Side-chain swaps in a nanobody directed at a crystallin domain protein

The target was the beta/gamma crystallin 'Greek key' domain-containing protein from Strophariaceae.

Target sequence: MHFTTKFSSLLLAIAASAFPAQAAVVSRHELAELSVVFFDDVSLTGASFSPDSLVQGVCNTLPGTWLDRAESVKVGPGFACTFFEFQGCEGPGTSLSGTVNELPMPSLYDNTESFSCNKQI

Starting nanobody, numbered sequentially rather than by an antibody scheme: QLQLVESGGGLVQAGGSLRLSCTASGSADSMGWFRQGPGKEREFVAYIIISSGSTYYADSVKGRFTISRDNAKNTLYLQMNSLKSEDTAVYYCAARVFIDRKVRWVWGKGTRVTVSS

Folding the sequences together gives this model.
Amino acid sequence: MHFTTKFSSLLLAIAASAFPAQAAVVSRHELAELSVVFFDDVSLTGASFSPDSLVQGVCNTLPGTWLDRAESVKVGPGFACTFFEFQGCEGPGTSLSGTVNELPMPSLYDNTESFSCNKQI
Amino acid sequence: QLQLVESGGGLVQAGGSLRLSCTASGSADSMGWFRQGPGKEREFVAYIIISSGSTYYADSVKGRFTISRDNAKNTLYLQMNSLKSEDTAVYYCAARVFIDRKVRWVWGKGTRVTVSS
Repeated sequence: MHFTTKFSSLLLAIAASAFPAQAAVVSRHELAELSVVFFDDVSLTGASFSPDSLVQGVCNTLPGTWLDRAESVKVGPGFACTFFEFQGCEGPGTSLSGTVNELPMPSLYDNTESFSCNKQI
Repeated sequence: QLQLVESGGGLVQAGGSLRLSCTASGSADSMGWFRQGPGKEREFVAYIIISSGSTYYADSVKGRFTISRDNAKNTLYLQMNSLKSEDTAVYYCAARVFIDRKVRWVWGKGTRVTVSS
């Protein structure tokens, strides 16, 4: 009669309060977790670069060591990024999302210099 | 193998106009103009994708500069109007060539534009 049902509810409430804080943090992390990883070989292989502190709608010029180098990319869930041939998000842009095993040629493969990202949908 | 020859640079007063030309010795999939001002890094000016005719401009030149192409002469143009002192630079013609899954950029030697006040 002292049984697990009330403990299960209390444990769920404790887990919910702890996990809602971590779930809320995970939800806020997902909302704030705009990520892009660049790879210098196809299929997400080779050396990689992940820019820090990305902001939606803000143009990012790649650092000099990554200009015209990327061959595949991974865009974090829930976002799409537009990749540009020139620095400062200038020139033709291509919107991509998810896993891109080979960047489009001739525009982006070994030719990407900048990007900006926005939430999908 | 692809060669680009620019012409039309010179000295012009602020508010004036100048037209640059770039003759290509062969085919490219796109062409454009870049410039390098004194003590500055090379920057994008204007670009055209040859198959579609789509054009792109740097914000600093929009409404003042026009890129165009004469396919029969294999010649790229940059019409520069309402010139400002900050437009003073060496202007380079560039072409993108795609061969064997490689992007290659070919550059001209440049033509100097000086805008005096």

Nothing was measured experimentally; all structures and effects on binding were computational predictions.

(1) Isoleucine in place of the binder's Phe98 was expected to leave affinity about unchanged. The phenylalanine had rested against target Met105 and Pro106, whereas isoleucine reached only the proline. The methionine also lost its contact with binder Arg101 but gained one with binder Val103. A smaller hydrophobic residue seemed tolerable, perhaps because a neighbour compensated. The starting design remained the incumbent, the best design so far.

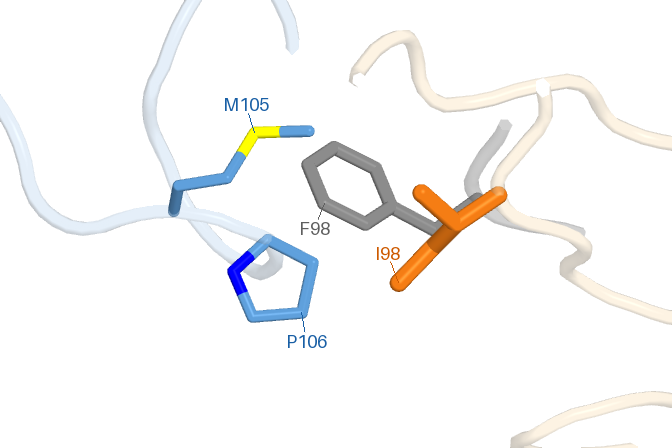
Isoleucine (new side chain, orange) in place of Phe98 (old side chain, gray), with target Met105 and Pro106 in blue and the old binder laid onto the new pose. These views use one predicted model apiece and draw its polar contacts as dashes; some don't hold up in repeat predictions, and the text doesn't count them.

(2) With tryptophan in place of the binder's Ile49, predicted affinity fell sharply. Isoleucine had only grazed target Pro92, and the candidate could not be placed on the target with confidence. Light contact need not mean spare room: the bulky indole may have crowded the interface or the binder's own side chains. Ile49 was kept.

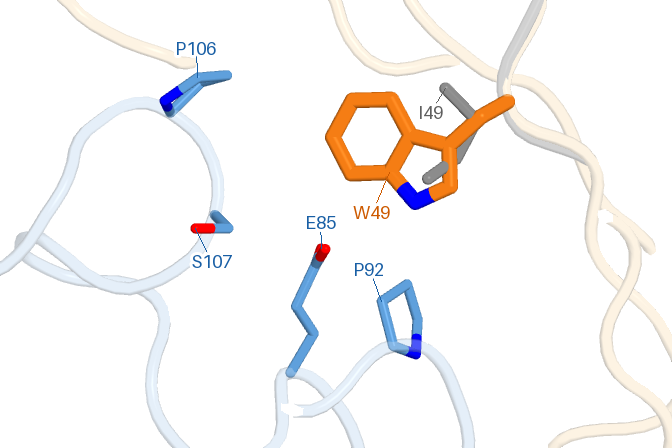
Tryptophan in place of Ile49, overlaid on the earlier pose, with target Glu85, Pro92, Pro106 and Ser107.

(3) This candidate combined isoleucine in place of Val97, arginine in place of both Asp100 and Lys102, and serine in place of Val103. The set was expected to reduce affinity greatly and was dropped. Of these binder residues, only Val103 had made steady contact, with target Pro106 and Asn111. Losing that packing or adding positive charge might explain why no reliable complex emerged, but the effects could not be separated.

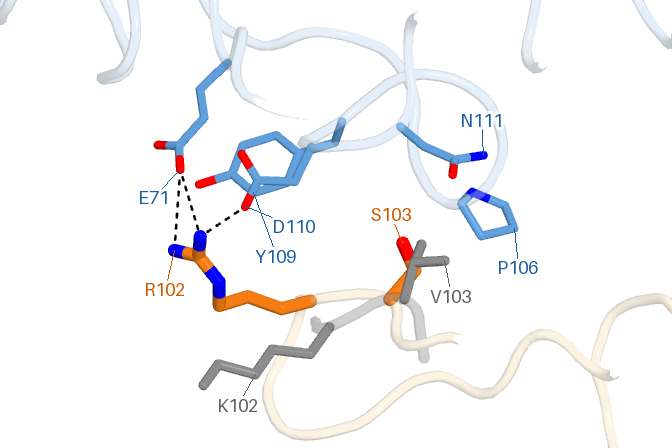
Serine in place of Val103 and arginine in place of Lys102, with target Glu71, Pro106, Tyr109, Asp110 and Asn111.

(4) A large loss of affinity was predicted for arginine in place of the binder's Tyr56. The tyrosine had lain against target Gly91 and Pro92, where exposed backbone and a proline ring offered a natural seat for an aromatic face. A flexible, charged side chain probably suited that surface poorly, and the binding arrangement became uncertain. The incumbent stood.

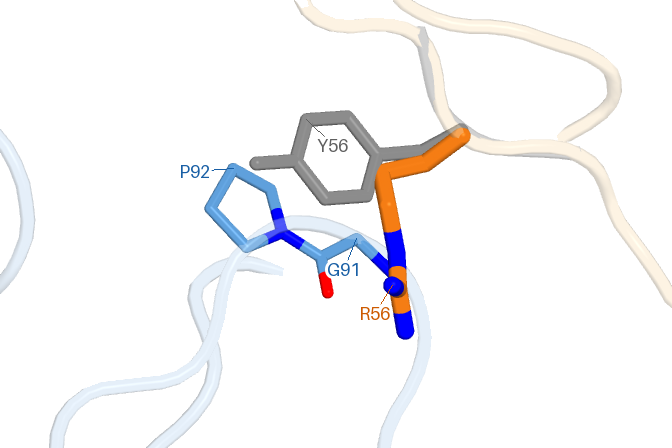
Arginine in place of Tyr56, superimposed on the earlier pose beside target Gly91 and Pro92.

(5) Tyrosine in place of the binder's Arg101 was expected to reduce affinity severely. Arginine had formed a salt bridge with target Glu102 while leaning on target Met105. Tyrosine could supply nonpolar surface but no positive charge, which may be why the candidate had no dependable position on the target. Arginine was retained.

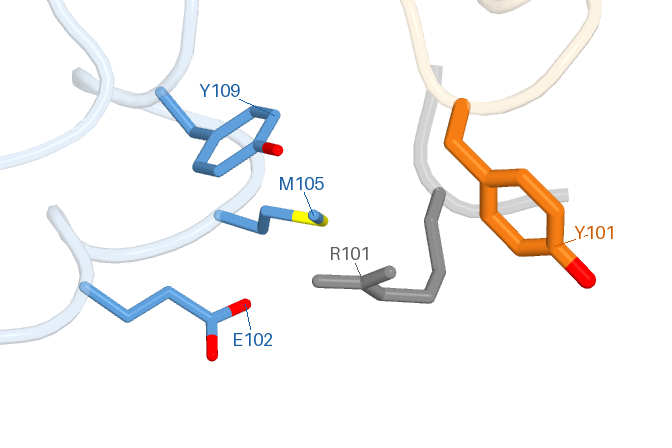
Tyrosine in place of Arg101, with target Glu102, Met105 and Tyr109.

(6) Threonine in place of the binder's Val103 was expected to enhance affinity. Valine had packed against target Pro106 and Asn111; threonine kept the asparagine contact and formed a hydrogen bond to the proline's backbone. Threonine has nearly the shape of valine, with a hydroxyl replacing a methyl, so it plausibly added a polar interaction without disturbing the fit. This candidate became the incumbent.

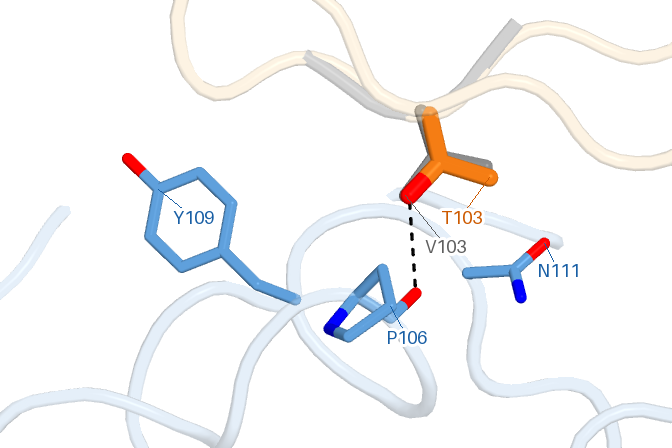
Threonine in place of Val103, with target Pro106, Tyr109 and Asn111.

(7) For asparagine in place of the binder's Asp29, the prediction was a steep drop in affinity, and the swap was discarded. Aspartate had merely brushed target Pro106, yet exchanging it for its neutral amide left no trustworthy model of the complex. The contacts did not explain so large an effect.

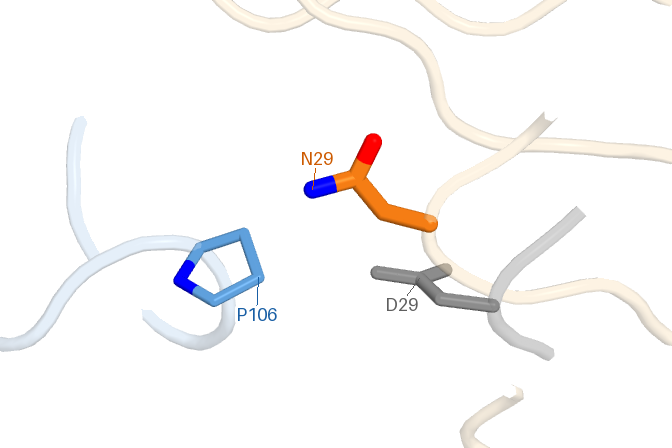
Asparagine in place of Asp29, shown with target Pro106.

(8) Arginine in place of the binder's Tyr47 was expected to reduce affinity greatly. In the incumbent, tyrosine hydrogen-bonded to target Glu85 and nestled against target Phe86 and Pro92. Arginine might in principle have paired with the glutamate, but no convincing bound arrangement appeared, suggesting that charge could not substitute for the ring's fit. Tyr47 stayed.

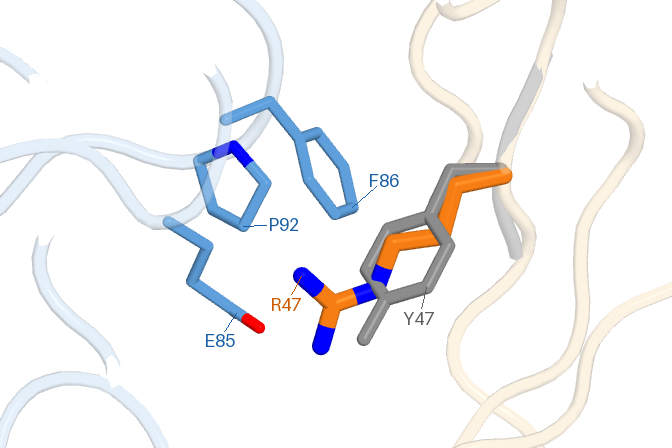
Arginine in place of Tyr47, laid onto the earlier pose, with target Glu85, Phe86 and Pro92.

(9) The binder next received threonine in place of Tyr56, tyrosine in place of both Arg96 and Phe98, and isoleucine in place of Thr103. Expected affinity was far lower, so the incumbent was unchanged. The swaps removed the ring lying on target Gly91 and Pro92, the charge paired with target Glu85, and the hydroxyl bonded to the backbone of target Pro106, while adding a hydroxyl to the ring beside target Met105. Any of these could have contributed to the candidate's uncertain placement.

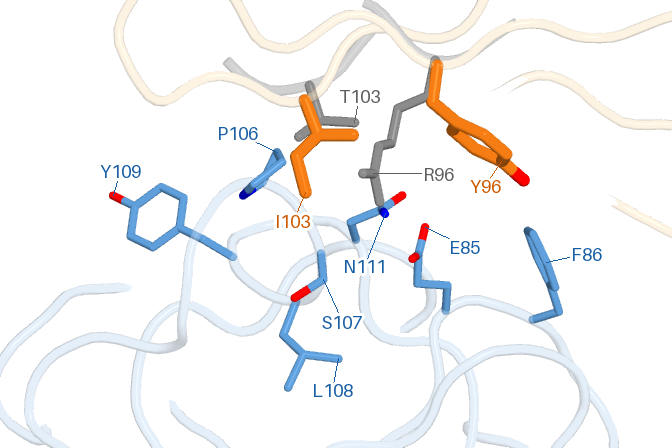
Tyrosine in place of Arg96 and isoleucine in place of Thr103, overlaid on the earlier pose, with target residues including Glu85, Phe86, Pro106 and Asn111.

(10) Putting leucine in place of the binder's Tyr56 was expected to reduce affinity sharply. Where tyrosine had covered target Gly91 and Pro92, the leucine candidate yielded no well-defined complex, and it was set aside. Taken with the arginine swap, this suggested that the site called for a broad, flat ring and that hydrophobicity alone was insufficient.

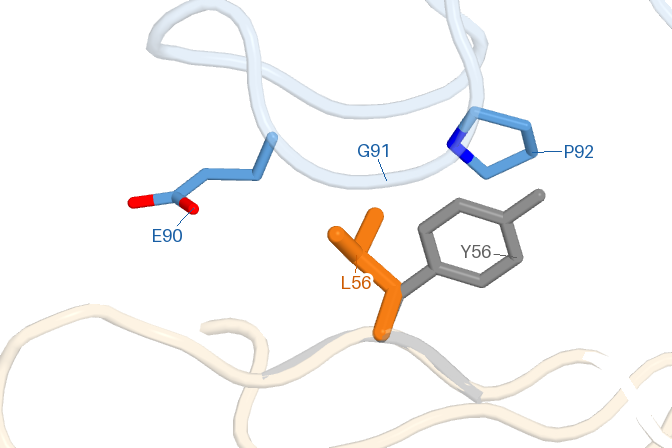
Leucine in place of Tyr56, superimposed on the earlier pose, with target Glu90, Gly91 and Pro92.

(11) With tryptophan in place of the binder's Tyr56, affinity was expected to rise. The indole met the same target residues as tyrosine, Gly91 and Pro92. Its larger face may have covered them more fully, consistent with the aromatic preference inferred from arginine and leucine. The new incumbent carried both Trp56 and Thr103.

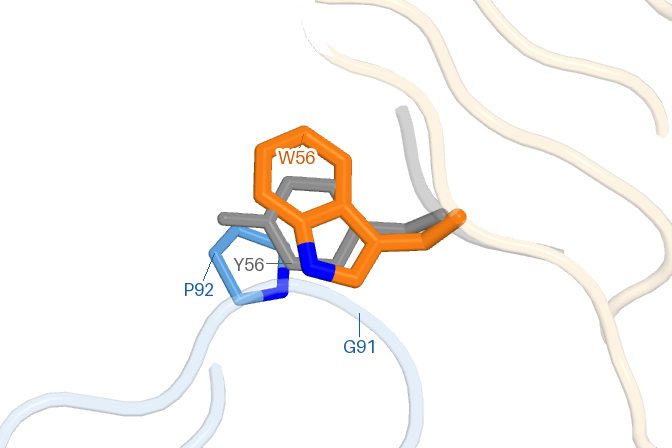
Tryptophan in place of Tyr56, beside target Gly91 and Pro92.

(12) Histidine in place of the binder's Arg101 brought a large reduction in predicted affinity and was not adopted. The salt bridge to target Glu102 disappeared, and only a glancing contact with target Met105 survived. Histidine is shorter than arginine and mostly uncharged at neutral pH. Like the tyrosine swap here, it pointed to a need for a long, positively charged side chain.

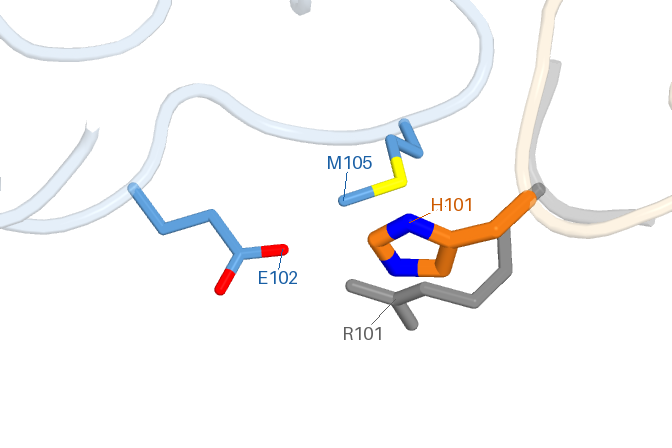
Histidine in place of Arg101, with target Glu102 and Met105.

(13) Alanine in place of Ser30, tyrosine in place of Trp56, arginine in place of Ile99 and serine in place of Trp105 entered the binder together. They were expected to reduce affinity greatly, and none was kept. Binder positions 30 and 99 made no steady contact before or after, and position 56 kept its partners. Trp105, however, had packed against target Phe86 and hydrogen-bonded to target Asn111, and serine did neither. Binder Arg96 took over those contacts but left target Pro106. Loss of the indole at 105 was a plausible contributor, though not an isolated one.

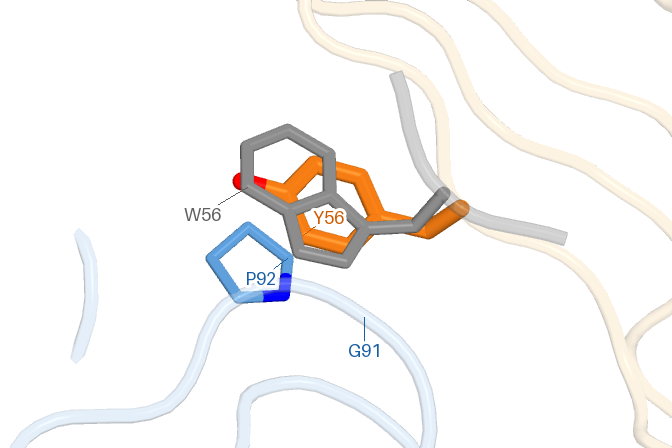
Tyrosine in place of Trp56, with target Gly91 and Pro92.

(14) On its own, threonine in place of the binder's Trp105 was expected to reduce affinity. Threonine made no lasting contact, and the binder shifted on the target. Binder Arg96 again traded target Pro106 for Phe86 and Asn111, binder Phe44 reached target Gly91, and binder Tyr47 lost its hydrogen bond to target Glu85. A short side chain apparently left a gap that rearrangement could not make good. The incumbent held.

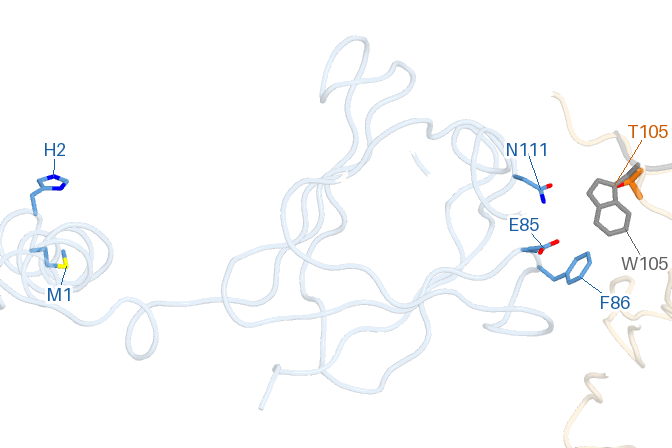
Threonine in place of Trp105, with target Met1, His2, Glu85, Phe86 and Asn111.

(15) This candidate had alanine in place of Ser30, tyrosine in place of Trp56, valine in place of Thr103 and lysine in place of Trp105. Together these binder swaps were expected to enhance affinity, and all passed into the new incumbent. Lysine gave up tryptophan's contact with target Phe86 but preserved the hydrogen bond to target Asn111 and added a salt bridge to target Glu113. Tyr56 still covered target Gly91 and Pro92, Val103 exchanged the backbone hydrogen bond for packing against target Pro106, and Ala30 had no steady partner. Binder Tyr47 and Arg96 gained packing against target Glu85, as did binder Phe44 against target Gly91. Because the swaps at 56 and 103 undid earlier predicted gains, lysine's reach and charge offered the likeliest explanation, although it was never tried alone.

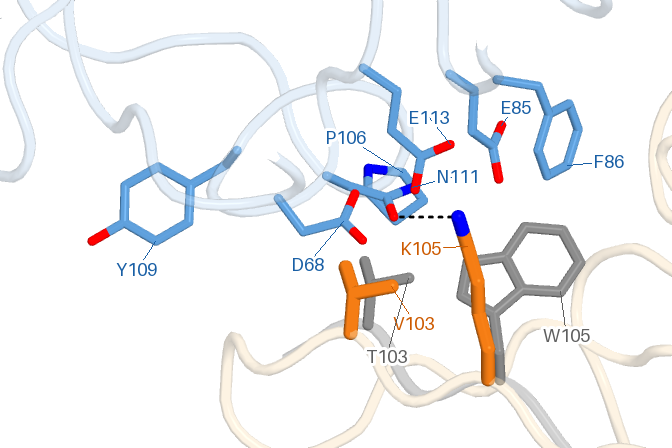
Lysine in place of Trp105 and valine in place of Thr103, with target residues including Phe86, Pro106, Asn111 and Glu113.

(16) Alanine in place of the binder's Tyr47 was expected to reduce affinity drastically. Tyrosine had packed against target Glu85, Phe86 and Pro92 and hydrogen-bonded to the glutamate. A methyl group could presumably replace little of this, and the candidate's position on the target was left unresolved. The tyrosine was retained.

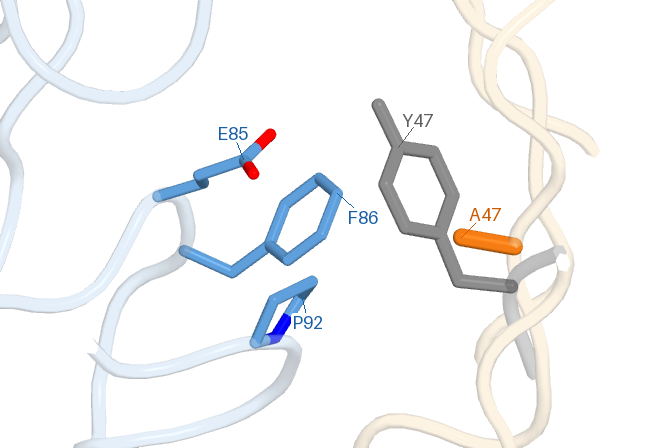
Alanine in place of Tyr47, with target Glu85, Phe86 and Pro92.

(17) Glycine in place of Asp100, threonine in place of Val103, phenylalanine in place of Arg104 and aspartate in place of Lys105 gave a binder with far lower expected affinity, leaving the incumbent in place. No credible complex was obtained. Binder Asp100 and Arg104 had lacked steady contacts, and threonine at 103 had earlier been favourable. Suspicion therefore fell on Asp105, which could not keep the salt bridge to target Glu113 and might have repelled it, but the combination prevented firm attribution.

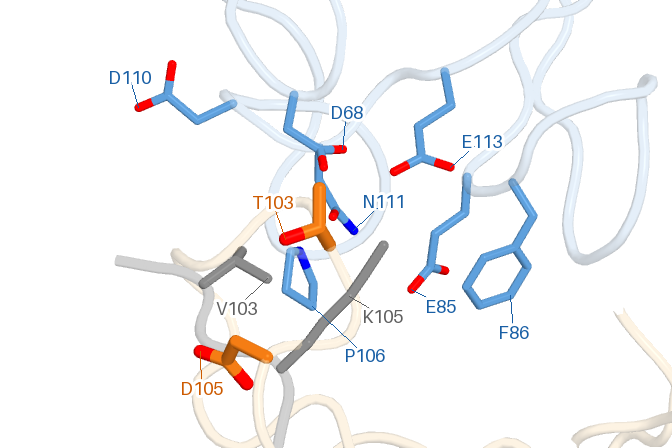
Threonine in place of Val103 and aspartate in place of Lys105, laid onto the earlier pose, with target residues including Asp68, Pro106, Asp110, Asn111 and Glu113.

Candidate 15 ranked best overall. It differed from the start only by alanine in place of Ser30 and lysine in place of Trp105, yet its predicted affinity was far higher.

Final sequence: QLQLVESGGGLVQAGGSLRLSCTASGSADAMGWFRQGPGKEREFVAYIIISSGSTYYADSVKGRFTISRDNAKNTLYLQMNSLKSEDTAVYYCAARVFIDRKVRKVWGKGTRVTVSS

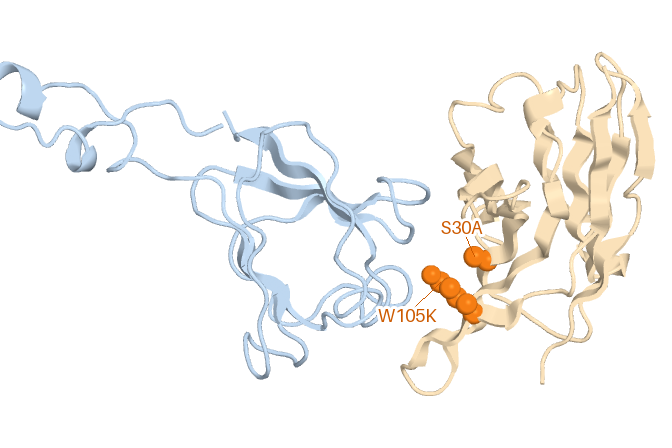
The whole final complex, with the target pale blue, the binder pale orange and the side chains that differ from the start as orange spheres.

The predictions favoured a binder that covered the target's loops with aromatic rings and met its glutamates with long, positive side chains. Binder Phe34, Phe44 and Tyr47 gathered around target Phe86, although the phenylalanines were never varied. Binder position 56 called for an aromatic face over target Gly91 and Pro92, with tryptophan ahead of tyrosine in a direct comparison. Near target Pro106, binder position 98 accepted phenylalanine or isoleucine, and position 103 suited a small branched residue, with threonine ahead of valine. Neither Trp56 nor Thr103 was tried alongside Lys105.

The favoured salt bridges joined binder Arg96, Arg101 and Lys105 to target Glu85, Glu102 and Glu113, respectively, with the most direct support for Arg101. In the binder, the predictions argued against removing the ring at 47 or 56, losing the positive charge at 101, placing tryptophan at 49 or asparagine at 29, and using a short side chain, or probably an acidic one, at 105.